Substitutions in an antibody Fv modelled against a bacterial lipoprotein

The target was a lipoprotein from Gammaproteobacteria, possibly a single domain of it: MRPLTRLVPLALLLLAGCAGPLPQPDPQMAWVELRSAPANTLLAERLDGERLSDGRYFQVTPGRHVLEVRFQYELYGGSGGGGGGFGEPVQINCYQQVVYDGFEAGRRYRLEVRPQLRRALALLSDERGEVVARSNFQTSRCPPY

The starting Fv, with heavy (H:) and light (L:) chains each numbered sequentially, was: VH: DVQLQESGPSLVKPSQTLSLTCSVTGDSVRREIWSWIRKFPGNRLEYMGYVISGRNAYYNPSLKSRISITRDTSKNQYYLDLNSVTTEDTATYYCANENLEYWGQGTLVTVSA VL: DIVLTQSPATLSVTPGNSVSLSCRASQSVYYDLHWYQQKSHESPRLLIKYATNLDSGIPSRFRGRGRGTRFRLSINSVETEDFGMYFCQQSDTEPLTFGGGTKLEIK

Predicted complex (target, then binder):
């Protein structure tokens, strides 16, 4: 009898997934922690096109993967014209994709996302803090435009 | 306080490889993305490319396969190699960070027979 | 490649007067247009990012406006330190490209 699958109805599974501590890293997989400024929201959205149920991290097999995150922040403007103008803050909500082909078992990675006004920059770094991949440039611009 | 400094030869003969070094202080080369830009006589600026890691770089298609941008994190440096230069590659070469906020002082490289 | 056309090529002004520099893109770059100043014997200095946002430490006499294909940089009450070259740069589409520049000189 598998303890979680048979004893936990769908609602209980959702509660356990949402409220519980982070799982222990699988030594046969790579762990990707998420980082952004405290005022921003950063969630793991999809792995290789598949929607994730726990948005707090990625855990991936060795090799190539496409990591997609949802990133939310507020933009306060300067004077005059474009996005980020004077007045009410603009809620920026964007999806960022990072492709990396070198994930290694038992390793920890960090996916940090920074706002750049109307764009976001996602940087993937390894345990030594070396940046190894970045978000796709052409998809880095964030709506609303 | 981030500082970038270009170094390398000021004169290169046609058909040779132009090789430049950017030394970075106040930040770690491994933690950011680093760029090369050049400014031709007549004030035309050209973005050349950037390096993320030894296997991950972007190059302007205008430079085709002539360009290579690499780095050495132990020396906190990154490099430009431009192959098969002609007099049209005479320019001031700048290193800069990803969003072009911090620039080196620039180094003039003349390509002349 | 996205072509940025700056006008005028040269702009002569007496200190204390105001000026406006133009940058036109060959296709929409949305807000992804930045302005740089380059004085003689210096590196480019970022002034305005994303069309309207002053970089840290840039005087408020500099103002950027525009969206899409037409952008302007205004300098209210030009100071003697403002003379030099001004470049626009787009970051919408790789390769990143620069305008041909406007030289701001004393009248």
């Amino acid at each position: 009898m598998r303890p979680l699958t048979r004893l936990v109805p769908l609602a209980l599974l959702l509660l356990a997934g949402c409220a519980g501590p982070l799982p222990q890293p699988d030594p046969q997989m790579a762990w990707v922690e998420l980082r952004s400024a405290p005022a921003n929201t950063l969630l793991a959205e999809r792995l290789d096109g598949e929607r994730l149920s726990d948005g707090r991290y990625f855990q991936v097999t060795p090799g190539r993967h496409v990591l997609e995150v949802r990133f939310q922040y507020e933009l306060y403007g300067g004077s005059g014209g474009g996005g980020g103008g004077f007045g009410e803050p603009v809620q920026i909500n964007c999806y960022q994709q990072v492709v990396y082909d070198g994930f290694e078992a038992g390793r920890r990675y960090r996916l940090e996302v920074r706002p750049q006004l109307r764009r976001a920059l996602a940087l993937l770094s390894d345990e030594r803090g070396e940046v190894v991949a970045r978000s796709n440039f052409q998809t880095s611009r964030c709506p609303p435009y | 306080d981030v500082q970038l400094q270009e170094s390398g030869p000021s004169l290169v003969k046609p058909s040779q490889t132009l090789s430049l070094t950017c030394s970075v202080t106040g930040d770690s080369v491994r933690r950011e993305i680093w760029s090369w830009i050049r400014k031709f006589p007549g004030n035309r600026l050209e973005y050349m490319g950037y390096v993320i890691s030894g296997r991950n770089a972007y190059y302007n298609p205008s430079l085709k396969s002539r360009i290579s941008i690499t780095r050495d994190t132990s020396k906190n440096q990154y490099y430009l190699d431009l192959n098969s230069v002609t007099t049209e590659d005479t320019a001031t070469y700048y290193c800069a960070n990803e969003n072009l906020e911090y620039w080196g002082q620039g180094t003039l490289v003349t390509v002349s027979a | 490649d996205i072509v940025l056309t700056q006008s005028p090529a040269t702009l002569s002004v007496t200190p204390g007067n105001s000026v406006s520099l133009s940058c036109r893109a060959s296709q929409s770059v949305y807000y992804d247009l930045h302005w740089y100043q380059q004085k003689s014997h210096e590196s480019p200095r970022l002034l305005i990012k994303y069309a309207t946002n002053l970089d840290s430490g840039i005087p408020s006499r500099f103002r950027g406006r525009g969206r899409g294909t037409r952008f302007r940089l205004s300098i209210n009450s030009v100071e003697t330190e403002d003379f030099g070259m001004y470049f626009c740069q787009q970051s919408d589409t790789e390769p990143l490209t620069f305008g041909g520049g406007t030289k701001l000189e004393i009248k």

All structures and effects on binding described here are a model's predictions, presumably reasonable but not measured.

The first variant, L:E94L in CDR-L3, was predicted to be advantageous. Glutamate and leucine both lay against Phe137, in a target loop. A nonpolar side chain probably suited the aromatic ring better than a carboxylate, which is costly to shield from water. This variant became the parent sequence.

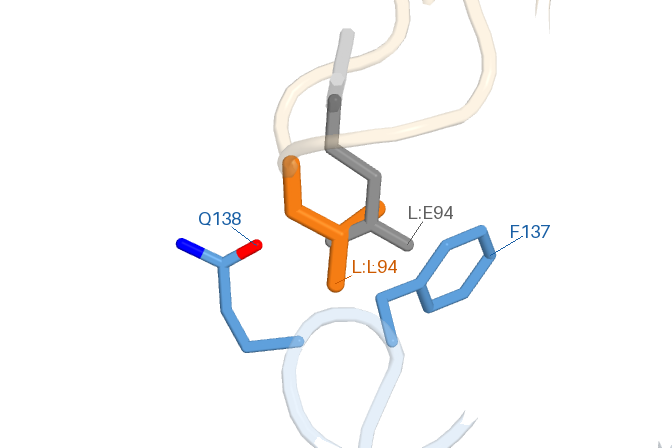
L:E94L beside target Phe137 and Gln138, with the old side chain in gray, the new one in orange and target residues in blue. In every panel, a dashed line is a polar contact in that particular model; a bond that most other predictions lack is treated as absent in the text.

L:V29I in CDR-L1 left predicted binding essentially unchanged. Neither residue made lasting contact with the target, so the extra methylene group apparently had little to act on. Valine was retained.

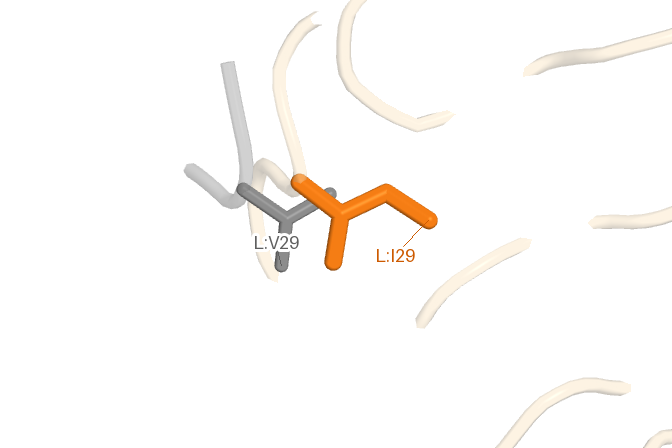
L:V29I, with no target residue near enough to be drawn.

L:Y31L, also in CDR-L1, came out behind in the prediction and was discarded. The tyrosine had rested against target loop residues Arg118 and Tyr145, whereas leucine made no persistent contact. Gains elsewhere, including a salt bridge from L:Asp32 to target Arg141, did not compensate. The ring probably offered a reach and a flat surface that leucine lacked.

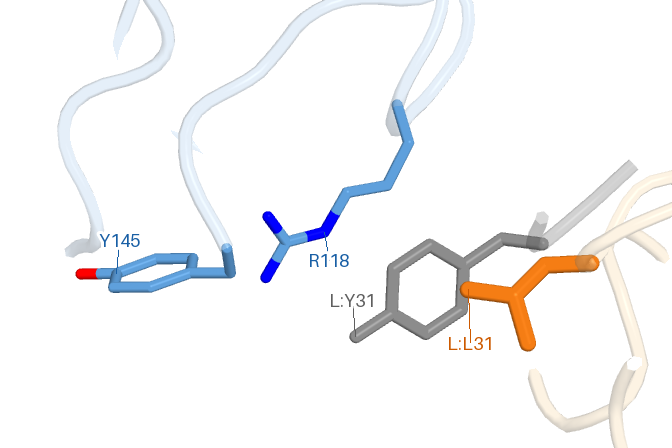
L:Y31L with target Arg118 and Tyr145.

H:S53G in CDR-H2 was predicted to be tolerated, with no clear gain. Serine had only grazed target residues Glu130 to Val132. Glycine formed a main-chain hydrogen bond with target Val131, and H:Arg30 gained contact with target Gly129. The serine side chain therefore seemed dispensable, although the parent sequence kept it.

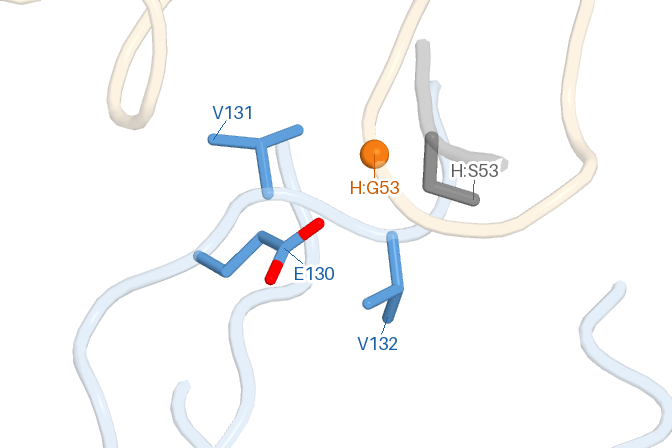
H:S53G with target Glu130, Val131 and Val132.

The CDR-H1 variant H:R30V was a poorer predicted binder and was not pursued. Valine preserved both the packing on target Glu130 and the main-chain hydrogen bond with target Val131. The losses lay elsewhere: the H:Glu32 salt bridge to target Arg114, and hydrogen bonds from H:Glu98 to target Gln116 and from L:Arg67 to the backbone of target Tyr145. Removing a positive charge near Glu130 may have altered how the Fv sat, but the local contacts did not explain the result.

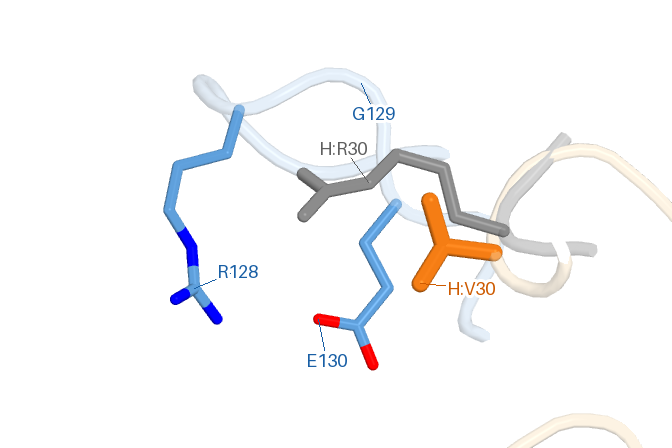
H:R30V with target Arg128, Gly129 and Glu130.

L:Y50L in CDR-L2 was predicted to be severely damaging and was rejected. Tyrosine had covered target Gln116, Leu117 and Arg119, a stretch running from strand into loop and back. With leucine, the complex could not be modelled reliably. This suggested that the tyrosine anchored the interface in a way that a smaller aliphatic group could not.

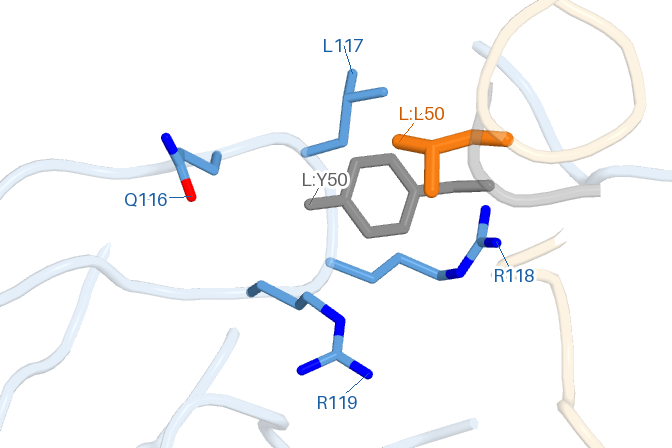
L:Y50L with target Gln116, Leu117, Arg118 and Arg119.

L:Y31E was expected to hurt binding, so tyrosine stayed. Glutamate still touched target Arg118 and formed a salt bridge with target Arg141, as did L:Asp32. However, both it and L:Tyr30 lacked contact with target Tyr145, while L:Asn53 left target Leu117 and H:Glu98 lost its bond to target Gln116. Taken with L:Y31L, this implied that aromatic packing mattered more here than matching the nearby positive charge.

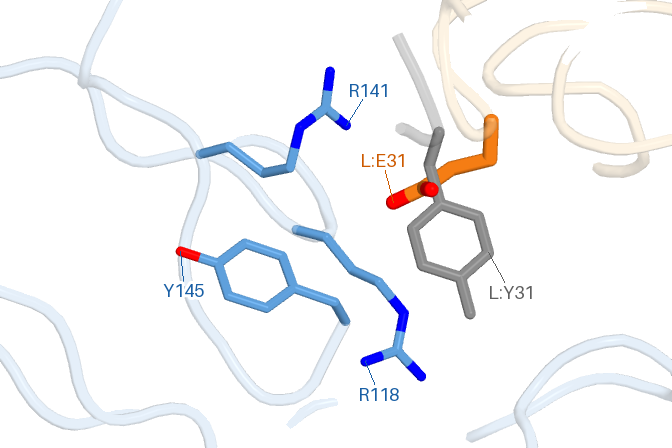
L:Y31E with target Arg118, Arg141 and Tyr145.

L:N53Q in CDR-L2 fell far behind in the prediction and was dropped. Asparagine had packed against target Leu117, but the glutamine variant gave no trustworthy binding arrangement. The longer, more flexible amide may have fitted poorly against this loop, although there were no reliable contacts to confirm that.

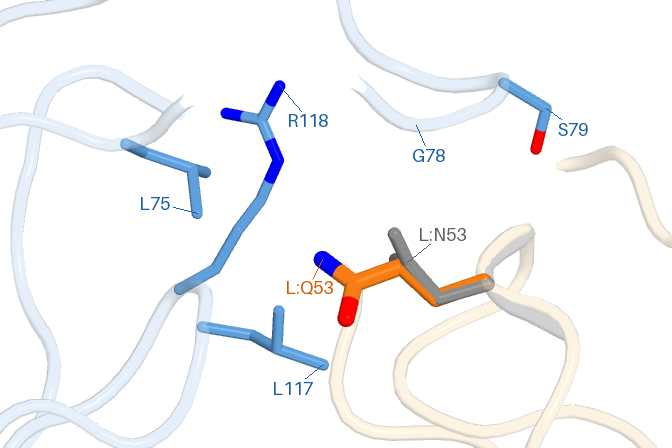
L:N53Q laid onto the pose of the parent sequence, with target Leu75, Gly78, Ser79, Leu117 and Arg118.

L:Y30W in CDR-L1 gave a poorer predicted binder and was set aside. Tyrosine had contacted target Arg141 and Tyr145. Tryptophan kept the arginine contact but exchanged Tyr145 for target Cys142, so the larger ring probably sat differently along this segment. As at position 31, losing contact with Tyr145 accompanied a less favorable prediction.

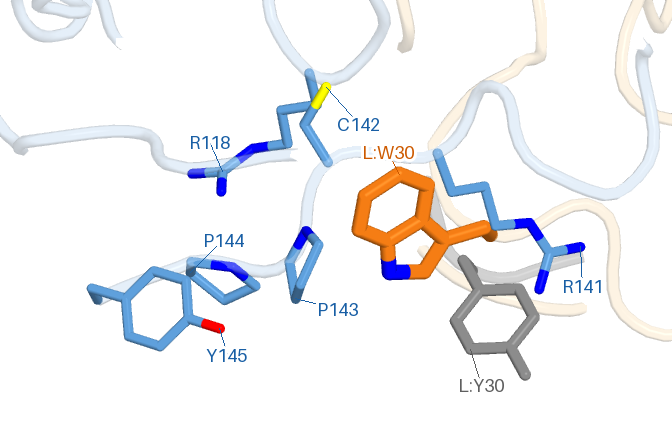
L:Y30W with target Arg118 and residues Arg141 to Tyr145.

H:E98D in CDR-H3 was predicted to be roughly neutral, and glutamate was kept. The shorter aspartate preserved the salt bridge to Arg134, on a target strand, but lost the hydrogen bond to target Gln116. Light-chain contacts with target Tyr145 and Phe137 also diminished. The Gln116 bond thus appeared expendable, and its loss alone was unlikely to explain the setbacks in other variants.

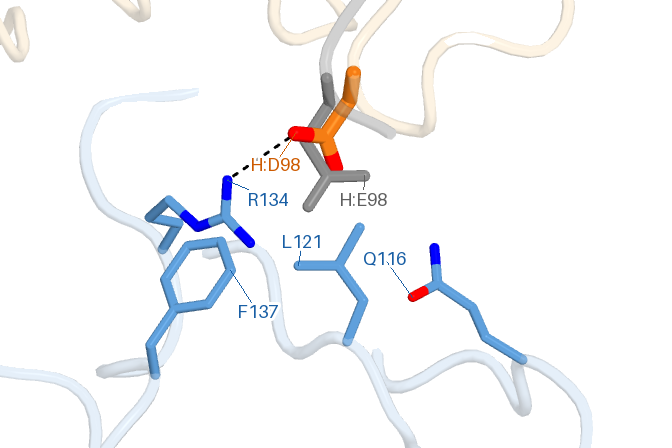
H:E98D with target Gln116, Leu121, Arg134 and Phe137.

H:I52M in CDR-H2 was predicted to be damaging and was not adopted. Isoleucine had lain along target Val131, Val132, Ala133 and Arg134, where a loop enters a strand. Methionine lost Val132, although neighboring H:Ser53 picked up that contact and a main-chain bond to target Val131. The H:Glu98 bond to target Gln116 also disappeared. The compact, branched isoleucine probably fitted this surface better than a flexible chain.

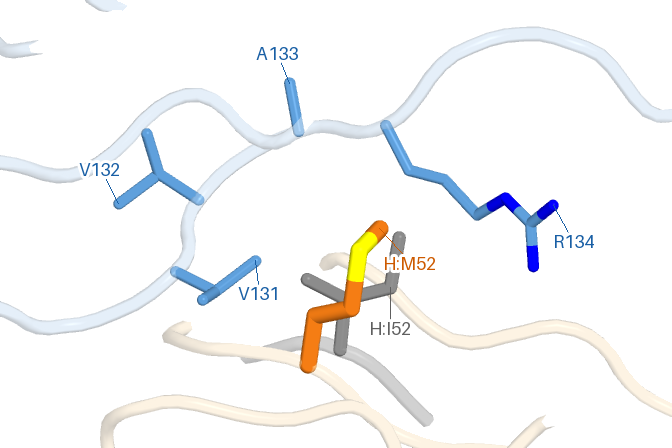
H:I52M with target Val131, Val132, Ala133 and Arg134.

L:Y50W came out behind the parent sequence in the prediction and was also left out. Tryptophan contacted the same target residues as tyrosine (Gln116, Leu117 and Arg119), but the L:Asp92 salt bridge to Arg119 and the H:Glu98 bond to Gln116 were lost. Since the penalty was smaller than with leucine, an aromatic ring appeared important here, with the bulkier indole perhaps disturbing the surrounding polar contacts.

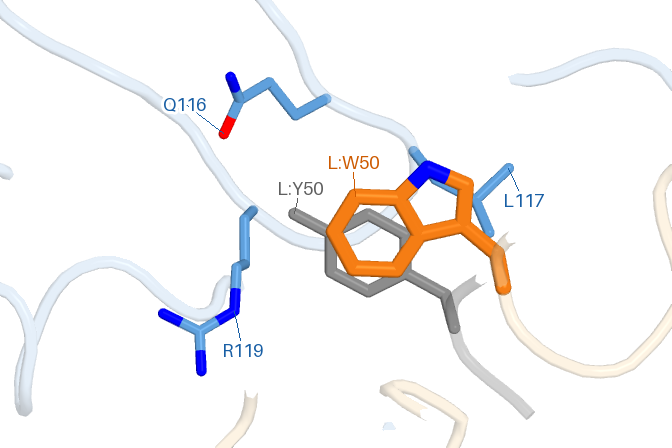
L:Y50W with target Gln116, Leu117 and Arg119.

L:T93N in CDR-L3 was predicted to be tolerated without clear benefit, and threonine remained. Asparagine formed a hydrogen bond with target loop residue Gln138, which threonine had only brushed. Such a bond may merely replace bonds to water, leaving little net gain.

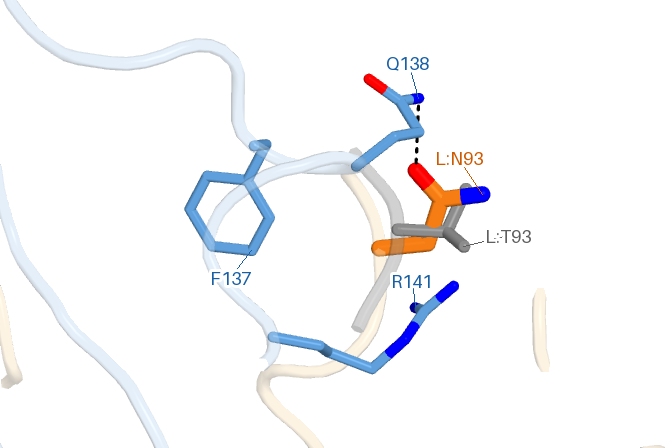
L:T93N with target Phe137, Gln138 and Arg141.

L:N53H was expected to help binding. Histidine packed on target Leu117 as asparagine had, and nearby L:Tyr50 gained contact with target Arg118, while L:Leu96 lost contact with target Phe137. Given the result with glutamine, added size alone was an unlikely explanation; the flat, rigid imidazole may have settled better against the leucine. The substitution joined L:E94L in the parent sequence.

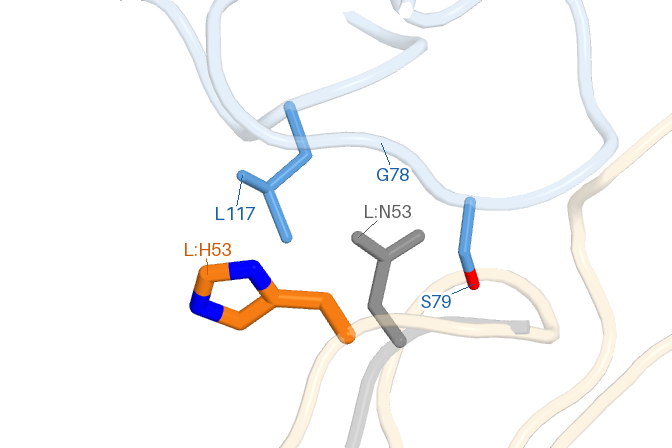
L:N53H with target Gly78, Ser79 and Leu117.

H:S28A in CDR-H1 made no appreciable difference to predicted binding and was not carried forward. Neither residue engaged the target consistently, which probably explained the indifference. Elsewhere, L:Tyr50 gained a hydrogen bond to the backbone of target Gln116 and L:Leu96 returned to target Phe137, without evident benefit.

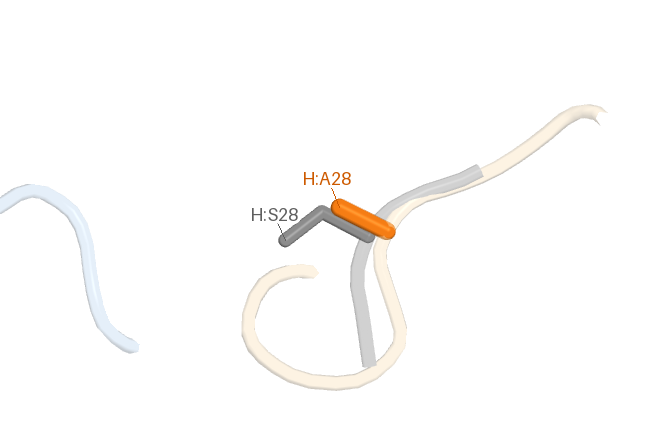
H:S28A, with no target residue within drawing range.

L:S91M in CDR-L3 was expected to hurt binding, and serine was retained. Serine had made only glancing contact with target Phe137, whereas methionine packed on target Arg119. This came with the loss of the L:Asp92 salt bridge to Arg119, the L:Tyr50 contact with target Arg118 and a hydrogen bond from L:Thr93 to target Gln138. The same two gains seen with H:S28A did not offset these losses. The longer side chain probably crowded the polar contacts around Arg119.

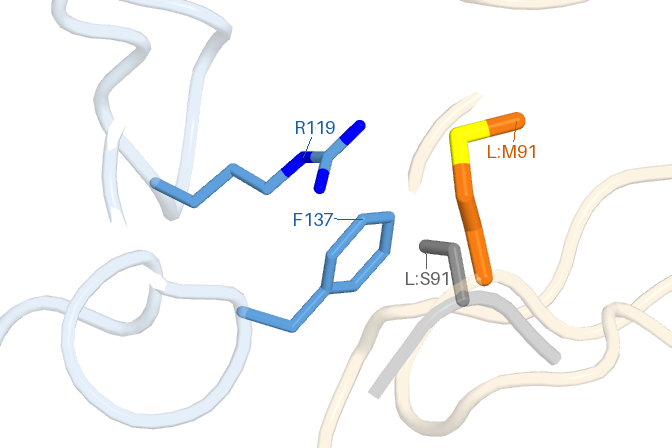
L:S91M with target Arg119 and Phe137.

The best design overall carried L:N53H/L:E94L. It was a far better predicted binder than the starting Fv, and its interface was modelled with confidence. Its sequence was: VH: DVQLQESGPSLVKPSQTLSLTCSVTGDSVRREIWSWIRKFPGNRLEYMGYVISGRNAYYNPSLKSRISITRDTSKNQYYLDLNSVTTEDTATYYCANENLEYWGQGTLVTVSA VL: DIVLTQSPATLSVTPGNSVSLSCRASQSVYYDLHWYQQKSHESPRLLIKYATHLDSGIPSRFRGRGRGTRFRLSINSVETEDFGMYFCQQSDTLPLTFGGGTKLEIK

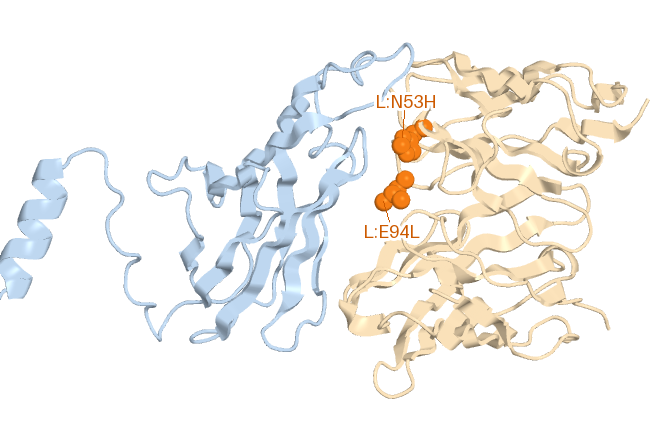
The final complex, with the target in pale blue, the Fv in pale orange and the side chains of L:His53 and L:Leu94 as orange spheres.

Taken together, the predictions favored close packing by the light chain on the target's loops. The preferred residues were tyrosine at L:50 over target Gln116 to Arg119, histidine at L:53 against target Leu117, tyrosines at L:30 and L:31 against target Tyr145, and nonpolar leucine at L:94 against target Phe137. On the heavy chain, they favored branched isoleucine at H:52 along target Val131 to Arg134, and arginine at H:30 beside target Glu130.

Acidic side chains met the target's arginines in the final model: L:Asp32 and L:Asp92 paired with Arg119, L:Asp92 also with Arg141, H:Glu32 with Arg114 and H:Glu98 with Arg134. Of these positions only H:98 was varied, and it accepted either acid. The predictions most strongly disfavored leucine at L:50 and glutamine at L:53. They also argued against tryptophan at L:30 or L:50, leucine or glutamate at L:31, valine at H:30, and methionine at H:52 or L:91, where a small residue probably left room for target Arg119. Adding a lone hydrogen bond, or making a conservative substitution away from the interface, offered little predicted benefit.